# Point mutants of a minibinder against a Chamaesiphon ester cyclase

Target, ester cyclase from Chamaesiphon: MLTNKENVLKLYAAFDRGEFELVRSMMSTDFIAHLVGMPAPLDREAFIQFGSEFRTAFPDGYHQFDEVIVEDNRVVTIGKFRGTHLGKFQGLPATGKSVEIEVTHIDKLIDDRIVYHWGQGNQAGMMQQLGIVFVPGLSLIAAAIRHQIRG

Starting minibinder, 73 residues: EGMVIEYIKDKLRKYLVDEGLPVYLRVNEIVFIVLPDSRTGEFTVFIYQDGEERIVITKDIEEALDAVTNVVL

Predicted complex (target, then binder):
Amino acid sequence: MLTNKENVLKLYAAFDRGEFELVRSMMSTDFIAHLVGMPAPLDREAFIQFGSEFRTAFPDGYHQFDEVIVEDNRVVTIGKFRGTHLGKFQGLPATGKSVEIEVTHIDKLIDDRIVYHWGQGNQAGMMQQLGIVFVPGLSLIAAAIRHQIRG
Amino acid sequence: EGMVIEYIKDKLRKYLVDEGLPVYLRVNEIVFIVLPDSRTGEFTVFIYQDGEERIVITKDIEEALDAVTNVVL
């Protein structure tokens, strides 16, 4: 019988290997995920589909956790996601760029199955690493143009 | 529509409409410069790609945003 920590780490390892039937088997049928930046929660099948699309975009992607904190039936994982953008991601064609994104997750378990997931990643940092840069205002635009011309 | 496309559109709306600011946006090797004009209500979208310039002018903010994101797709 696995501890709550072991179950959550097994979930992320299975996700990183693309073993989504194993991932599904570790989740409650009543599973709900809240991903920061998304307008609505995801049920189990929507979360699996999001994960599959994420794996397509970053096929070499993986999680490396620096801290794992357990309190009762909640596991907090803190670390990084690393990958190379080699497939279409949420409308953006592959850029070939590498990403290293700080991530934090809270996973709640009941009867050795995950019933709730809260996840946050550095979205702005990921966009910048993927080559998406905004510069508002005329004075900053002029500086950005001079930088681009110099190459 | 995808999360990256929504991110781009949301930031452009904030700068162009909420703040009334012109925006330089680079997506990889593609450069966008978007100018709001409060006098006319027009948005001018300059698109620089592969050494070519394309220009879209519209009063419809959603059309201006699509002009950017359709190039990224």

The site centres on a largely nonpolar target strand, Ile132 to Pro136, which pairs with the binder's first strand through backbone hydrogen bonds. The binder's first helix covers target Phe134 and reaches target Met127 and the loop from Phe89 to Leu92.

All structures and binding effects here are computed, and only experiments could confirm them. Each mutant is compared with the baseline, the best design so far.

## p.Lys11His

This first-helix mutant scores about level with the baseline. Lysine and histidine both rest against target Phe134, so the ring seems an adequate substitute for lysine's aliphatic stem. Lys11 stays.

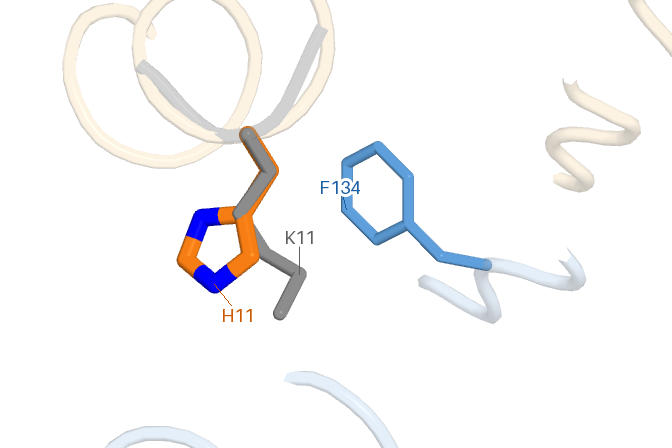
Close-up of p.Lys11His with target Phe134, showing the old side chain in gray, the new one in orange and the target in blue. Dashes in these pictures mark polar contacts in a single prediction; the text follows the consensus of the predictions, so the two can differ.

## p.Val23Asp

The predicted effect of this first-strand mutation is negative. Valine grazes target Phe134, Val135, Pro136 and Ile141, while the mutant cannot be placed reliably. A charge is probably costly among these nonpolar neighbours, and aspartate is a poor strand former.

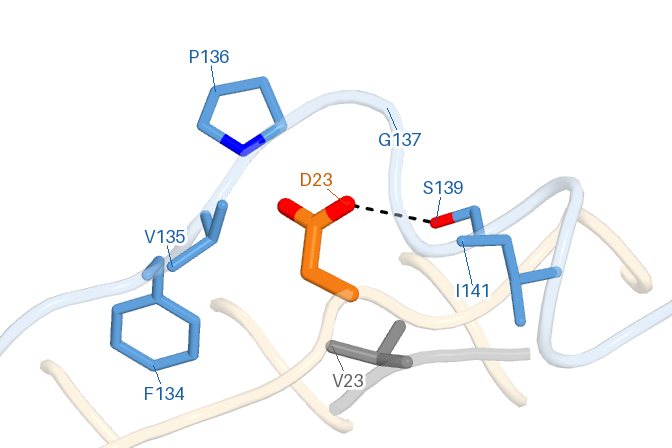
The p.Val23Asp site with target Phe134, Val135, Pro136 and Ile141.

## p.Arg26Val

With valine at this strand position, the design underperforms in silico. Arg26 makes a backbone hydrogen bond to target Val133, and the mutant's pose is uncertain. Valine could form the same bond, so the contacts leave the drop unexplained.

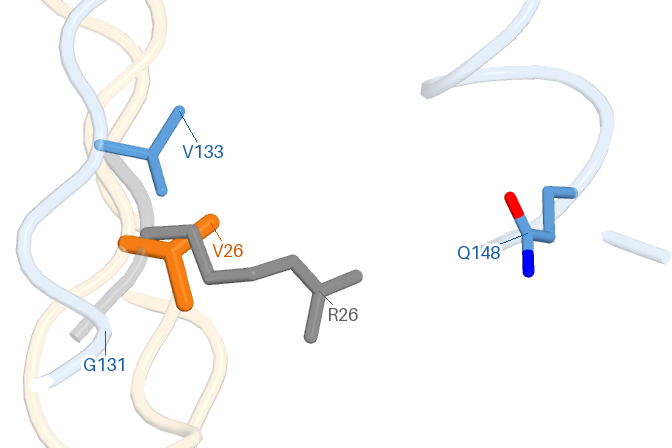
View of p.Arg26Val near target Gly131, Val133 and Gln148.

## p.Pro22Tyr

Tyrosine in the loop before the first strand scores below the baseline. Pro22 nestles against target Gly137, Leu138 and Ile141, with a backbone hydrogen bond to Gly137. No dependable complex emerges for the mutant, which may miss the way proline's ring restrains the loop.

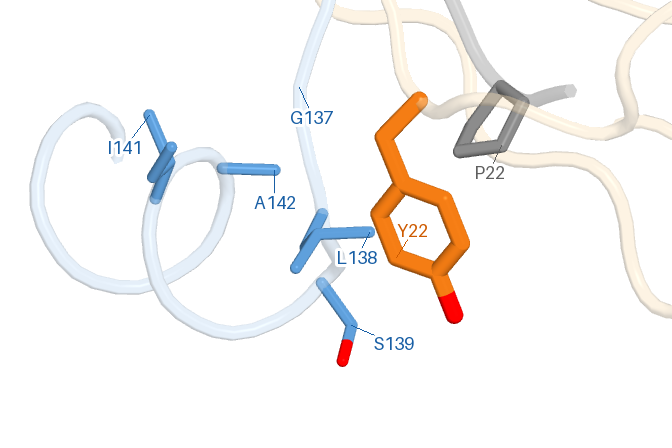
The p.Pro22Tyr site with target Gly137, Leu138 and Ile141.

## p.Pro22Asn

Asparagine at the same position also has a negative predicted effect, again without a clear binding mode. Since a large aromatic and a small polar residue both fall short, losing proline's rigidity and fit is the likelier cause.

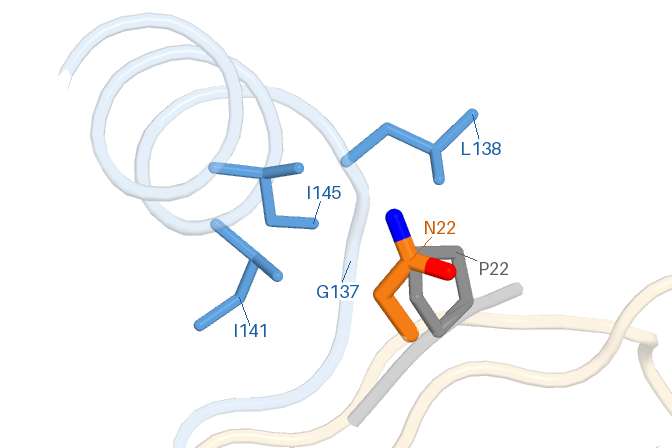
View of p.Pro22Asn beside target Gly137, Leu138, Ile141 and Ile145.

## p.Tyr24Ser

Serine in this strand position is roughly neutral in silico. The backbone bond to target Val135 persists, while side-chain contact shifts from target Val135 and Ala144 to Leu140. Binder Val23 gains contact with target Pro136, and binder Asn28 trades its bond to target Gly131 for contact with Thr95. The aromatic ring appears dispensable, but the baseline is unchanged.

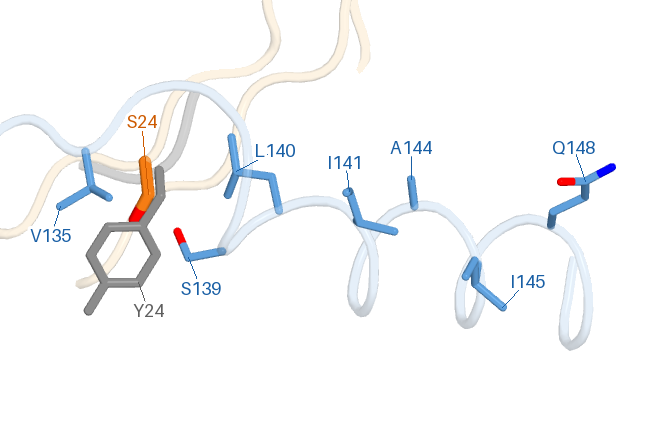
The p.Tyr24Ser site with target Val135, Leu140 and Ala144.

## p.Tyr7Leu

This helix mutant scores below the baseline. Tyr7 spans target Gln123, Met127 and Phe134. Leucine may be too short to cover that patch, though the mutant's placement is too doubtful to show it.

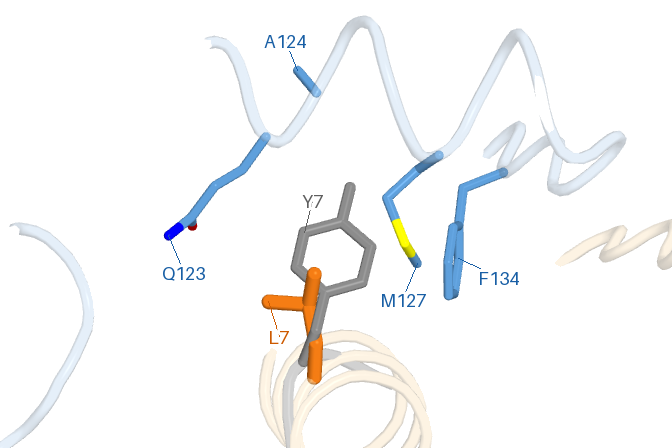
Close-up of p.Tyr7Leu with target Gln123, Met127 and Phe134.

## p.Ile8Leu

Swapping isoleucine for its isomer has a strongly negative predicted effect. Ile8 projects from the helix onto target Ile132 and Phe134, and the mutant yields no trustworthy pose. Size and hydrophobicity hardly change, which suggests that the position of the branch matters.

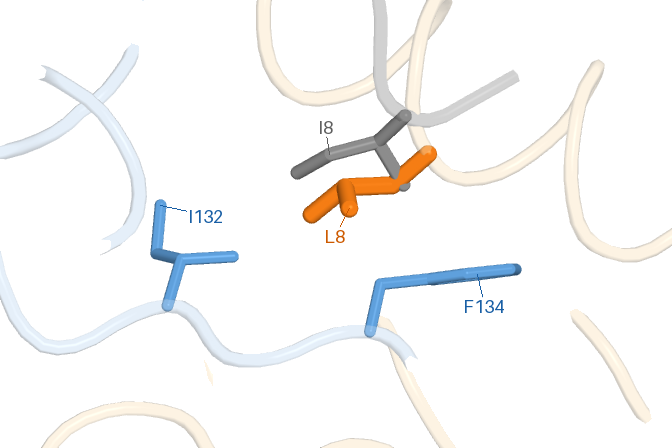
View of p.Ile8Leu beside target Ile132 and Phe134.

## p.Val23Ala

The alanine mutant underperforms badly in silico. Its docking is unresolved, and valine's light target contacts hardly explain so large a loss. Both alanine and aspartate remove a β-branched side chain, so valine may support the binder's own strand.

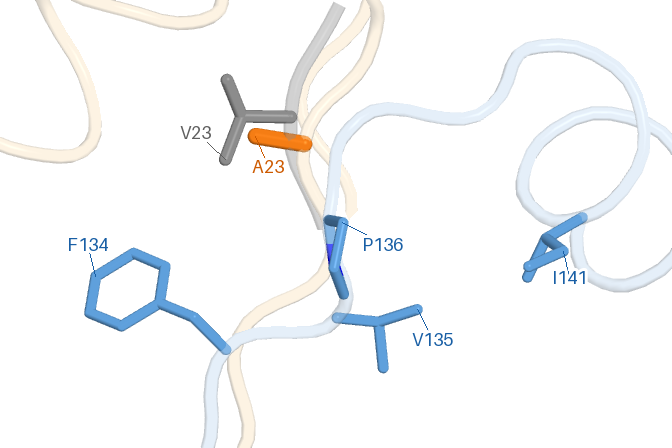
The p.Val23Ala site with target Phe134, Val135, Pro136 and Ile141.

## p.Tyr24Leu

Leucine at position 24 outperforms the baseline in silico. It keeps the backbone bond and side-chain contact with target Val135 and exchanges target Ala144 for Ile141, while binder Val23 settles against target Pro136. A branched aliphatic group plausibly fits these aliphatic neighbours better than tyrosine or serine does. The mutation is carried forward.

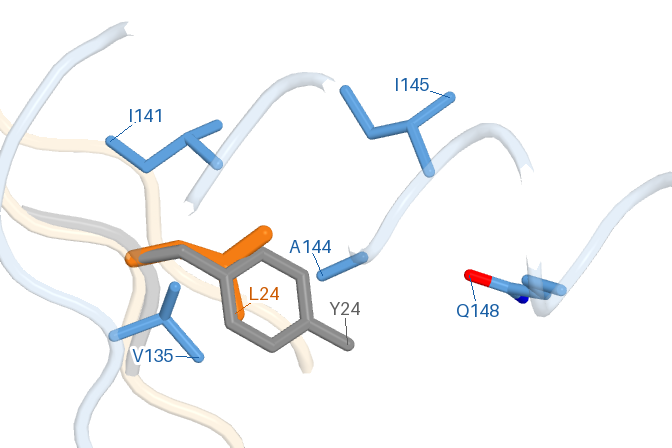
Close-up of p.Tyr24Leu with target Val135, Ile141 and Ala144.

## p.Ile8Tyr

Tyrosine at position 8 scores far below the new baseline. No reliable pose results, but a bulky phenol would probably crowd the space that isoleucine fills beside target Ile132 and Phe134. Together with the leucine result, this points to a strict shape requirement.

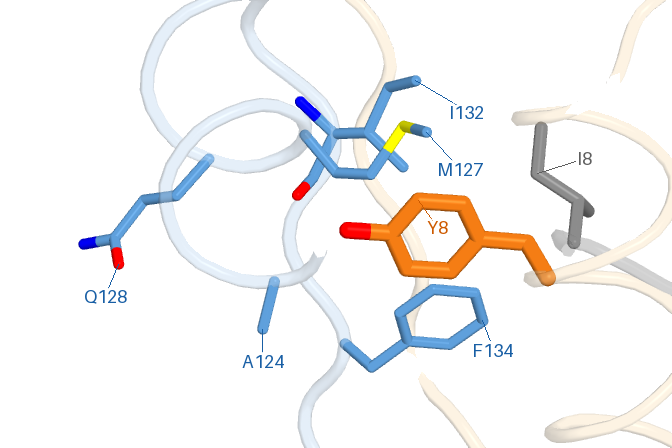
The p.Ile8Tyr mutant laid onto the earlier design's pose, with target Met127, Ile132 and Phe134.

## p.Arg26Lys

The predicted effect of lysine here is negligible, and Arg26 stays. The backbone bond to target Val133 is preserved. Given the valine result, a long, flexible or positively charged side chain may be what suits this position.

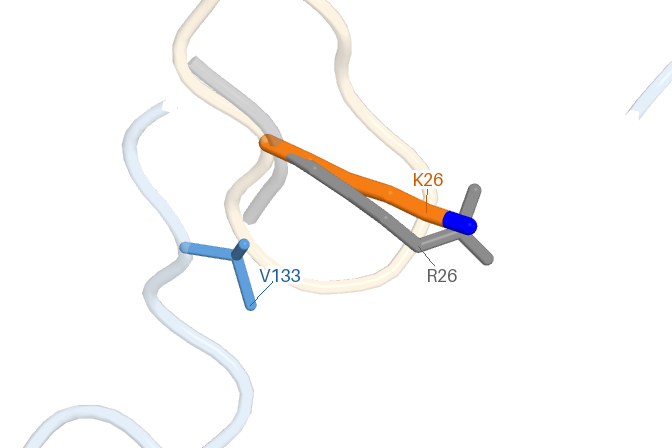
View of p.Arg26Lys beside target Val133.

## p.Leu73Gln

Glutamine at the binder's C-terminus has a strongly positive predicted effect and joins Leu24 in the baseline. Leucine lies against target Gly91, whereas glutamine only brushes Gly91 and Pro93, so added packing does not explain the gain. A polar residue may simply be better suited to a chain end at the rim of the interface.

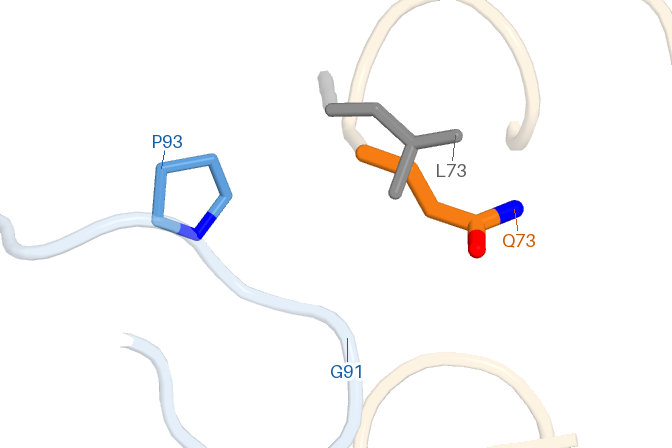
The p.Leu73Gln site with target Gly91 and Pro93.

## p.Ile5Pro

With proline early in the first helix, the mutant scores far below the baseline. Ile5 contacts target Gly91, while proline only skims target Leu92. Binder Val23 gains target Phe134, but binder Met3 loses target Phe89 and Gln90, including a hydrogen bond to the latter. Proline lacks a backbone NH and may distort the start of the helix.

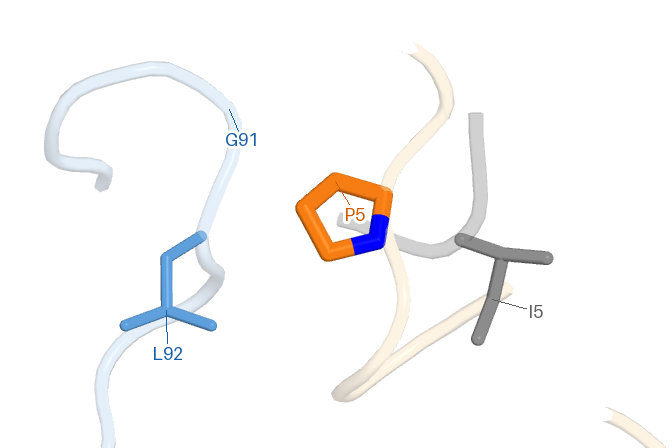
Close-up of p.Ile5Pro with target Gly91 and Leu92, the old binder laid onto the new pose.

## p.Val27Ile

This strand mutant underperforms in silico. Valine sits at the edge of contact with target Leu92, Gly131 and Ile132, and isoleucine meets Ile132 more fully. The closer contact does not account for the loss, though the extra carbon might strain nearby packing.

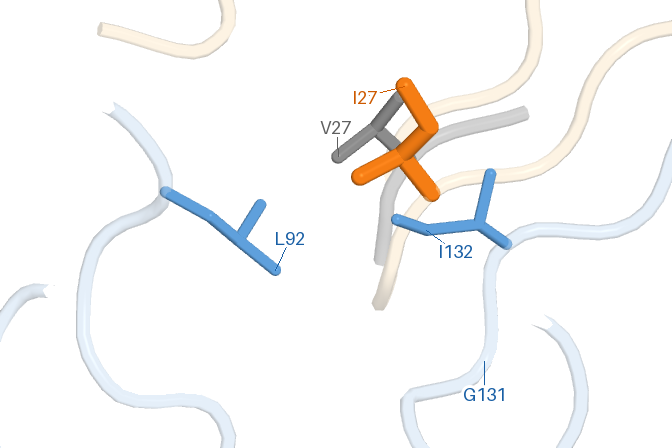
View of p.Val27Ile among target Leu92, Gly131 and Ile132.

## p.Val4Met

Methionine at this helix position has a large negative predicted effect. Like valine, it contacts target Phe89, Gln90 and Met127 and bonds to the Gln90 backbone, but it exchanges target Leu92 for Ile132, which binder Ile8 no longer reaches. Binder Met3 loses target Phe89 and a hydrogen bond to Gln90. New links from binder Met3 to target Met38 and from binder Ile5 to the target Gln90 backbone apparently do not compensate. The longer side chain seems to displace its neighbours.

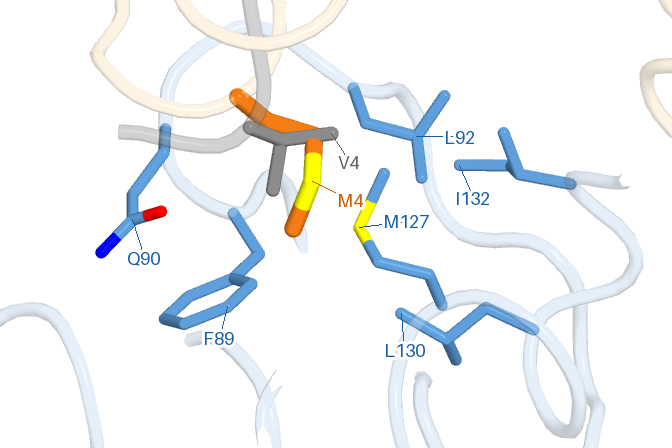
The p.Val4Met site with target Phe89, Gln90, Leu92, Met127 and Ile132.

## The resulting design

The best design carries p.Tyr24Leu and p.Leu73Gln. It scores far above the start, and its interface is predicted with confidence.

Final sequence: EGMVIEYIKDKLRKYLVDEGLPVLLRVNEIVFIVLPDSRTGEFTVFIYQDGEERIVITKDIEEALDAVTNVVQ

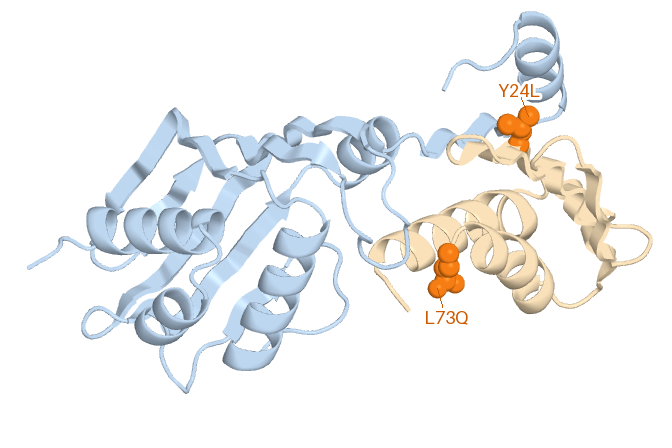
The whole final complex, with the target pale blue, the binder pale orange and the side chains that differ from the start as orange spheres.

## What this target wants from a binder

The predictions favor a binder whose backbone at positions 22, 24, 26 and 28 pairs with target Gly137, Val135, Val133 and Gly131. Along that stretch they prefer rigid proline at 22, valine at 23 and 27, aliphatic leucine at 24, and arginine or lysine at 26.

They also favor enclosing target Phe134 with binder Ile8, Leu12, Tyr15, Leu25 and either lysine or histidine at 11. Compact Val4 and aromatic Tyr7 of the binder cover target Met127, and binder residues 3 to 5 hold the target loop around Gln90. At the C-terminus, polar glutamine is much preferred to leucine.

The changes most worth avoiding, by prediction, are a longer side chain at binder position 4, proline at 5, a different shape at 8 and truncation at 23.